# Mutating a minibinder against a Neptunomonas phage related protein

The target is a phage related protein from Neptunomonas.

Target sequence: MKNNYQWLSDMLGKPWRAYATGENVEGVEAWDCWGVVVHAFYQLHGVALDRHLDIPTKSPRSFVRVVAQEITSGHWRQISHQKHGCVVLLATATRFHHIGIWLDINGGRLLHSTEGVGVALDSSAHLSNYNLVEYWEYVG

Starting binder: MSKMEILVIMMVKYDDSDNVEDAEKVKKELEDLLKEFSKKPDSKEIRFVKSQLRELIELIKEKIEELKEKQ

Backbone model:
Amino acid sequence: MKNNYQWLSDMLGKPWRAYATGENVEGVEAWDCWGVVVHAFYQLHGVALDRHLDIPTKSPRSFVRVVAQEITSGHWRQISHQKHGCVVLLATATRFHHIGIWLDINGGRLLHSTEGVGVALDSSAHLSNYNLVEYWEYVG
Amino acid sequence: MSKMEILVIMMVKYDDSDNVEDAEKVKKELEDLLKEFSKKPDSKEIRFVKSQLRELIELIKEKIEELKEKQ
């Protein structure tokens, strides 16, 4: 089951909702950017990342704290290029930190959930829309 | 530290500074970082980091003024 990417098919096109990790609320399953990464990480690596549900995520600055806690934890290493199942950190002047996961499918795709768009797969060309892009892998 | 790591950590330090002494320390760190990045070869990424550092410097200056008024 994990090897057929059914989990990916099940989440594509689902809407974005702040703090959402796939919960169905009033008949609507939704995902925020961290929620997608948490789910994909479990499916790909069998690793349960912290959901950080105790951090208020009502503002862009709240997600900055999630990134700060993860990046300083010692569990991650920056790498120079995309790898299957690595995390992609992204930033622009008006959108601080956005996050997704890289999949080696169809020549490489970013899996992420964006406000107003929902859960999508985007090509490497999409990365040029950001001012800063970094790749990080989990090291335990 | 990576560029993203630097920006994220400094944003949190800015948020967490709640007195003049701590805010002045954050301001100095930001100014030192801006000096370091100003020595690096120009690039889209370096320009972005520098612009974010400059913005944080302006924000912490405003915070210091507000904190001084409440002392």
């Amino acid at each position: 089951m994990k090897n057929n990417y059914q989990w990916l098919s099940d989440m594509l096109g689902k809407p974005w909702r702040a703090y959402a990790t796939g919960e169905n609320v009033e008949g609507v399953e939704a995902w925020d950017c961290w929620g997608v990464v948490v789910h994909a990480f479990y499916q790909l690596h069998g690793v349960a990342l912290d959901r950080h549900l105790d951090i208020p995520t009502k503002s862009p600055r709240s997600f900055v704290r999630v990134v700060a806690q993860e990046i300083t934890s010692g569990h991650w290493r920056q790498i120079s290029h995309q790898k299957h199942g690595c995390v992609v950190l992204l930033a622009t002047a008006t959108r601080f930190h956005h996050i997704g996961i890289w999949l080696d499918i169809n020549g490489g795709r970013l899996l992420h959930s964006t406000e107003g768009v929902g859960v999508a797969l985007d090509s490497s060309a999409h990365l040029s829309n950001y001012n800063l892009v970094e790749y990080w892998e989990y090291v335990g | 530290m990576s560029k993203m790591e630097i920006l994220v950590i400094m944003m949190v330090k800015y948020d967490d500074s709640d007195n003049v002494e701590d805010a002045e320390k954050v301001k100095k760190e930001l100014e030192d970082l801006l000096k370091e990045f100003s020595k690096k070869p120009d690039s889209k990424e370096i320009r972005f980091v520098k612009s974010q550092l400059r913005e944080l410097i302006e924000l912490i200056k405003e915070k210091i003024e507000e904190l001084k008024e409440k002392q």

All structures and binding changes here are predicted by computer, and none is measured in the lab.

## Around the target's L132

Binder E45, in helix 3, rests against target L132. What does E45→A do?

Predicted affinity is about the same, so the starting design remains the incumbent. Alanine only grazes target N131 and L132, suggesting that the glutamate contributes little.

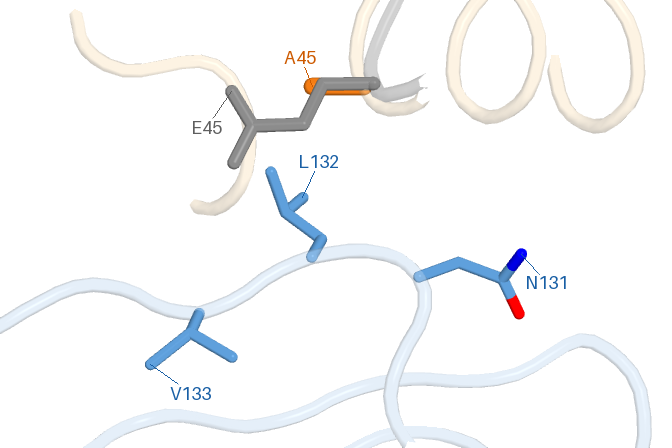
E45→A beside target N131, L132 and V133, with the old side chain gray, the new one orange and target residues blue. Here and below, any dashes link polar atoms that lie close in one sampled model; the discussion ignores those that don't recur across predictions.

Binder M4, in helix 1, nestles among target L89, L90, A91, H97, L132 and E134, with a backbone hydrogen bond to E134. How does M4→L fare?

Predicted affinity is lower. Leucine keeps the hydrogen bond but loses target L90, A91 and H97, although binder D15 gains a salt bridge to target R65. The shorter, branched side chain probably reaches less of the pocket in this setting.

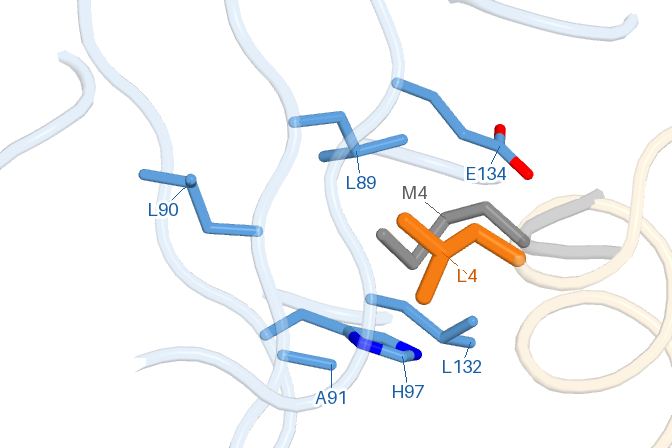
M4→L among target L89, L90, A91, H97, L132 and E134.

## Helix 3 at the target's A93 and N131

Binder F48 covers target A91, T92, A93, N131 and L132. What follows from F48→V?

Predicted affinity hardly changes, and the incumbent stays. Valine touches only target N131, but binder S51 and Q52 gain hydrogen bonds to the backbone of target A93 and T92, respectively. These may offset the lost packing.

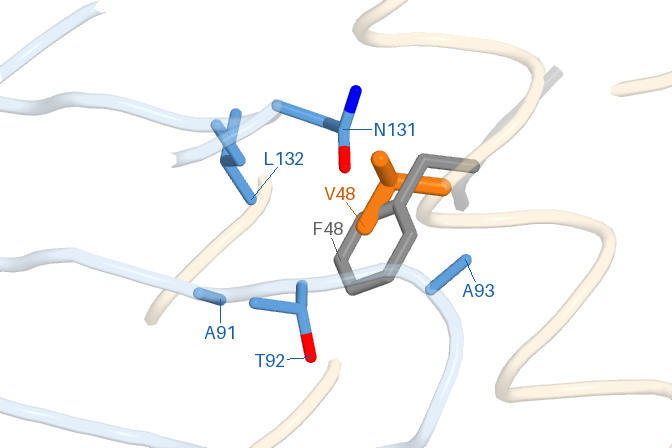
F48→V beside target A91–A93, N131 and L132.

How does F48→H, putting a different ring on that same patch, compare?

It is predicted to destabilize the complex severely, and no reliable binding pose emerges. Burying a polar ring without suitable hydrogen-bond partners may be costly, but there are no contacts to confirm this.

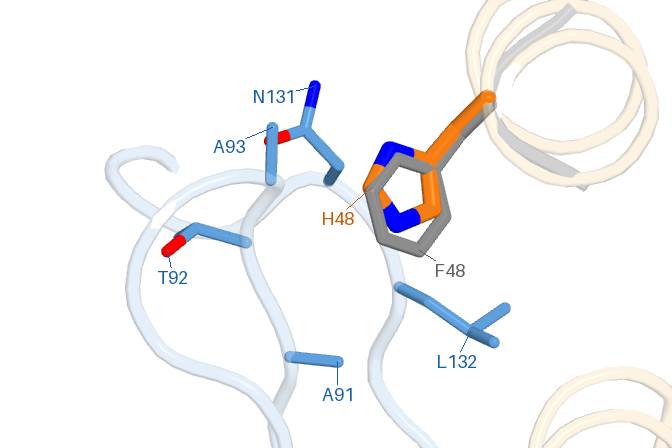
F48→H laid onto the earlier pose, beside target A91–A93, N131 and L132.

And what about F48→A, which trims that side chain to a methyl group?

Predicted affinity is higher, and this candidate becomes the incumbent. Alanine touches target A93 and N131, while binder V49 reaches target L132, binder S51 hydrogen-bonds to the target's A93 backbone, and binder D15 pairs with target R65. Despite some lost helix 1 contacts, a small side chain seems to let helix 3 settle more favorably.

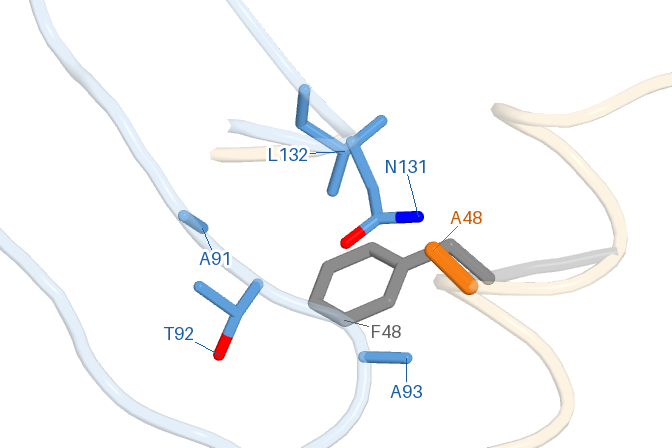
F48→A beside target A91–A93, N131 and L132.

Binder E45 leans on target L132, and binder A48 on target A93 and N131. What comes of E45→D + A48→F?

The pair is predicted to destabilize the complex. Aspartate still touches target L132 and the ring regains its broad footprint, but binder V49 loses L132, and binder S51 and Q52 lose their bonds to the target backbone. The returning bulk is a plausible cause, though the aspartate's share is unknown.

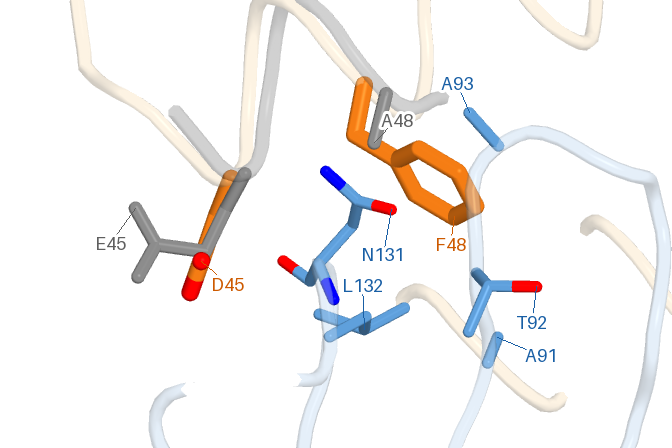
E45→D + A48→F beside target A91–A93, N131 and L132.

## From the target's H97 to its arginines

In the incumbent, binder L7 of helix 1 lies against target H97. What is the effect of L7→T?

Predicted affinity is far lower, with no dependable pose. Threonine is smaller, more polar and less suited to a helix, so it may undermine the binder's own packing as well as this contact.

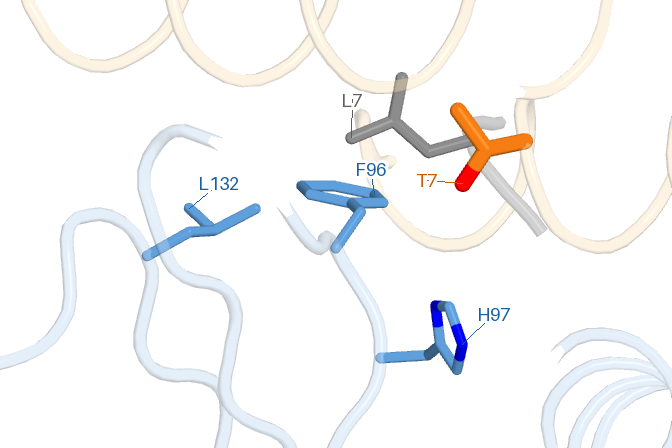
L7→T near target F96, H97 and L132.

Binder E55, in helix 3, lies along target R95 and forms a salt bridge with it. How does E55→M turn out?

Predicted affinity is lower. Methionine touches target T94 instead, and binder L56 also loses R95. A neutral side chain cannot pair with arginine's positive charge, which likely explains the loss.

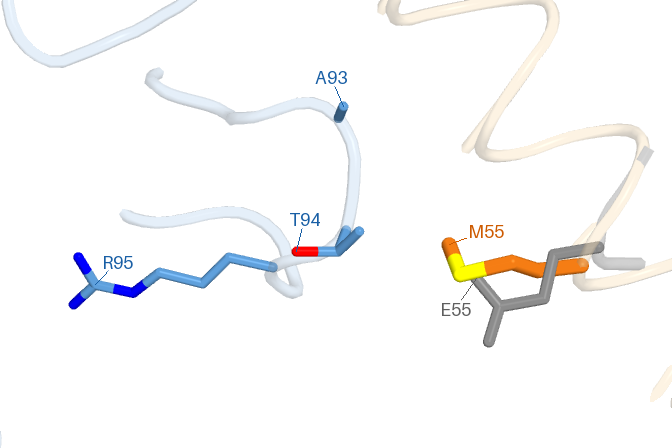
E55→M beside target A93, T94 and R95.

Binder D16 forms a salt bridge with target R65, while binder K44 touches target N131 and hydrogen-bonds to the backbone of target S128 and Y130. What does D16→A + K44→M bring?

This candidate is predicted to destabilize the complex greatly and yields no trustworthy pose. Neither new side chain can make its predecessor's polar interactions, but their effects cannot be separated.

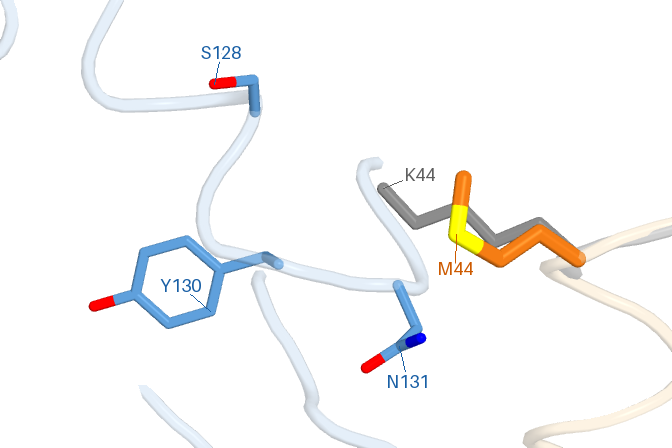
K44→M laid onto the earlier pose, near target S128, Y130 and N131.

Binder V8 sits against V64, V67 and A68 on a target helix. How does V8→A compare with the incumbent?

Predicted affinity is lower. Alanine keeps target V67 and A68 but loses V64, probably leaving this hydrophobic patch underfilled. New contacts from binder M11 and Y14 to target R95 and R61, respectively, apparently do not compensate.

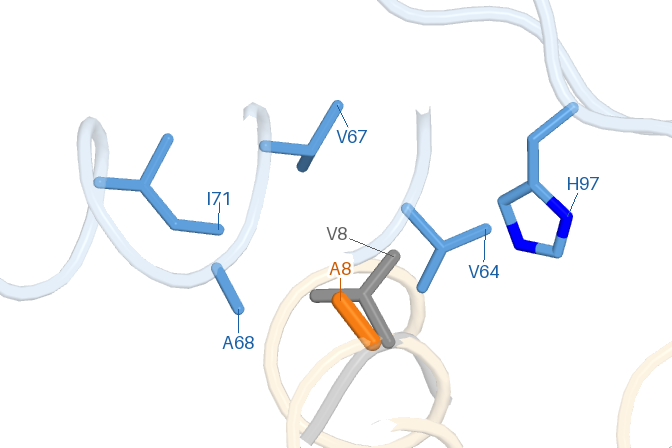
V8→A among target V64, V67, A68, I71 and H97.

## Beside the target's A91

Binder A48 touches target A93 and N131. What happens with the flexible side chain of A48→M?

Predicted affinity is much lower. Methionine adds target A91, T92 and L132, yet binder V49, S51 and L56 lose their contacts with target L132, A93 and R95, respectively. It probably props the helix away from the surface. Size cannot be the whole explanation, since the larger phenylalanine is better tolerated.

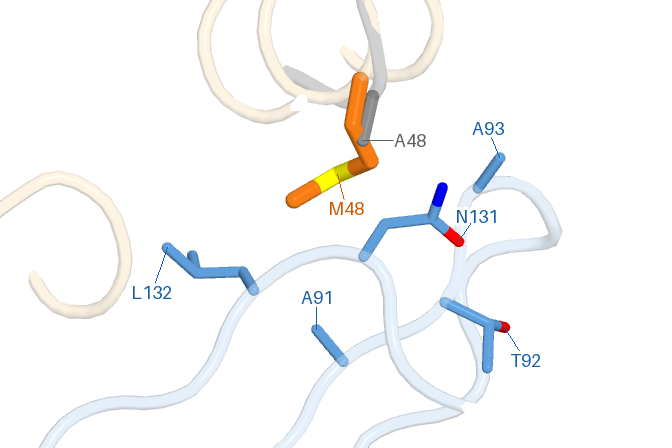
A48→M beside target A91–A93, N131 and L132.

With A48 in place, binder M4 contacts target L89, L90, A91, L132 and E134. What does M4→L do in this background?

It is predicted to stabilize the complex and gives a new incumbent. Leucine loses target A91 but now retains L90, along with the backbone bond to E134. Binder M11 gains target R61, and binder E5 loses target W136. The backgrounds of the two M4→L candidates differ only at position 48, so the seating of helix 3 likely decides how well leucine fits.

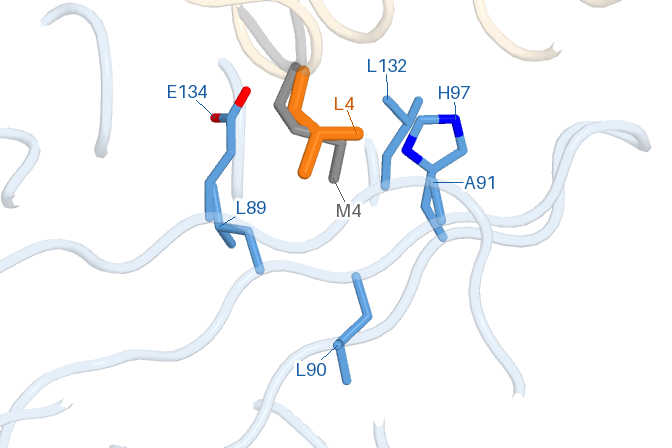
M4→L among target L89, L90, A91, H97, L132 and E134.

## The target's R61, R65 and R95

Binder M11 touches target R61, V64 and H97, and binder D15 forms salt bridges with target R61 and R65. How does M11→E + D15→E fare?

Predicted affinity is higher, so both mutations join the incumbent. Binder E11 pairs with target R61 and R95 while still touching V64. Binder E15 keeps the bridge to target R65 and hydrogen-bonds to target S59. Long acidic side chains appear to suit this arginine-rich surface, although neither mutation is tested alone.

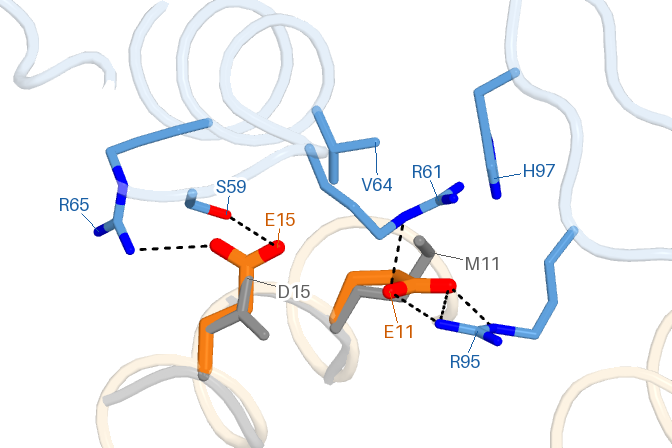
M11→E + D15→E among target S59, R61, V64, R65, R95 and H97.

Binder E55 still has its salt bridge to target R95. What results from E55→Y?

Predicted affinity is far lower. Tyrosine lies against R95 without the salt bridge, binder L56 loses R95, and binder E15 loses its bond to target S59. As with methionine, the missing charge is a likely cause, and the ring's bulk may add to the cost.

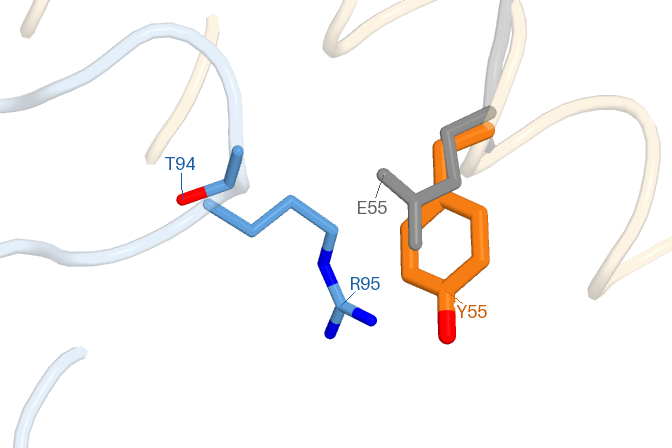
E55→Y beside target T94 and R95.

## Along helices 1 and 3

Binder E5 rests on target I71. What does E5→A change?

Predicted affinity is essentially level, and the incumbent is kept. Alanine still touches I71, so this contact seems to need neither the glutamate's length nor its charge.

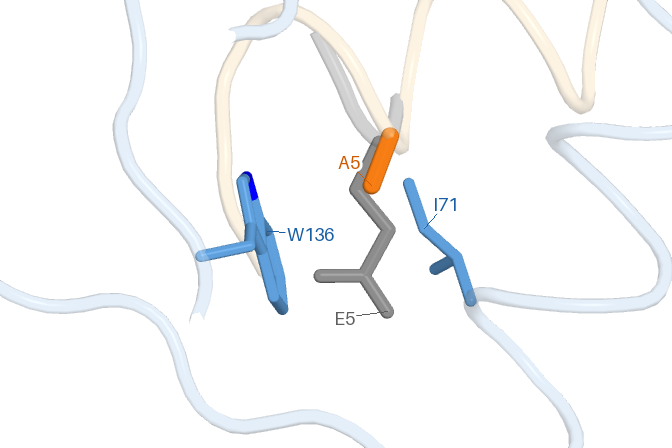
E5→A near target I71 and W136.

Binder V49 contacts target L132, while binder Q52 touches target R95 and hydrogen-bonds to target H97 and the T92 backbone. What is the outcome of V49→D + Q52→E?

Together they are predicted to destabilize the complex sharply, leaving no credible pose. Aspartate would put a charge against a hydrophobic leucine, and glutamate cannot donate hydrogen bonds as glutamine does. Either or both could be responsible.

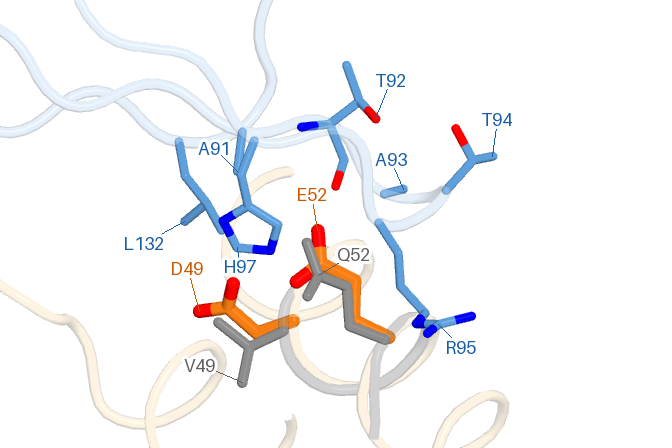
V49→D + Q52→E laid onto the earlier pose, near target A91–R95, H97 and L132.

Binder L7 now only brushes target H97 and L132. How does L7→Q turn out?

Predicted affinity is much lower, and the binder shifts position. Glutamine touches target V64, R95 and F96, hydrogen-bonding to the F96 backbone. Binder L4 moves from target L90 and L132 toward A68, I71 and T72, and binder S2 loses its bond to target E134. Taken with the threonine result, this suggests that leucine helps hold helix 1 in place despite its light target contact.

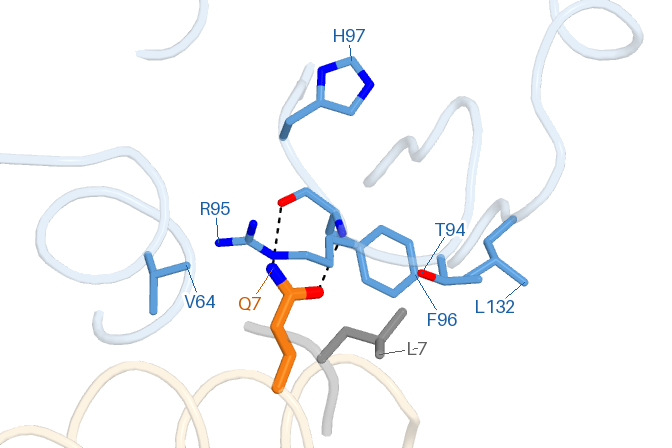
L7→Q near target V64, T94, R95, F96, H97 and L132.

Binder D16 pairs with target R65, and binder E45 lies against target L132. What follows from D16→N + E45→R?

Predicted affinity is far lower, and no pose can be assigned with confidence. Asparagine lacks the charge for a salt bridge, and arginine brings added bulk and positive charge. Both candidates that neutralize D16 fare poorly, but each carries another mutation, so its role remains unproven.

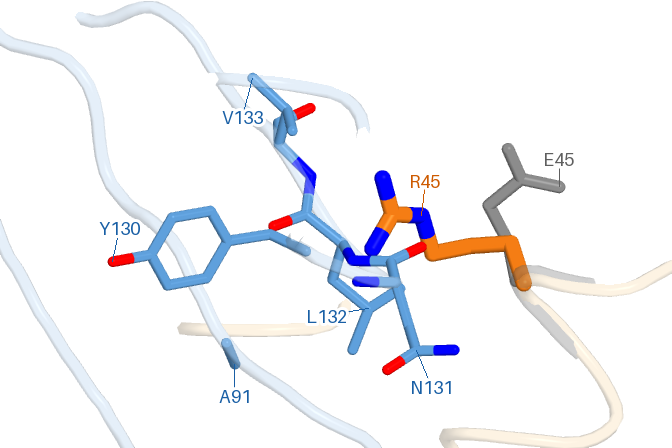
E45→R laid onto the earlier pose, near target A91 and Y130–V133.

## What this target wants

The best design carries M4→L + M11→E + D15→E + F48→A. Its modelled interface is confident, and its predicted affinity is far higher than the starting binder's.

Final binder: MSKLEILVIMEVKYEDSDNVEDAEKVKKELEDLLKEFSKKPDSKEIRAVKSQLRELIELIKEKIEELKEKQ

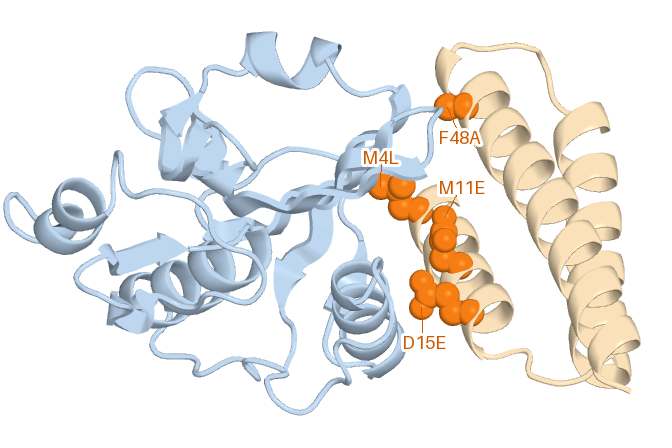
The final complex, with the target pale blue, the binder pale orange and side chains that differ from the start shown as orange spheres.

The predictions favor hydrophobic side chains along the first part of binder helix 1. Leucine at position 4 fits among target L89, L90 and L132, given alanine at 48, while binder positions 2 to 4 hydrogen-bond to target E134. Leucine at 7 appears to support the pose, and valine at 8 covers target V64, V67 and A68.

Facing the target's R61, R65 and R95, the predictions favor acidic binder residues: E11 and E15 together, E55, and possibly D16. In helix 3 they favor alanine at 48, which seems to let binder V49 reach target L132 and binder S51 and Q52 bond to the target backbone. Binder positions 5 and 45 each tolerate alanine.

The predictions argue against bulk at binder position 48, polar replacements at 7, a smaller side chain at 8, neutral residues at 55, and acids placed at 49 and 52 together. A side chain that touches more of this target can still lower predicted affinity if its neighbors lose their contacts.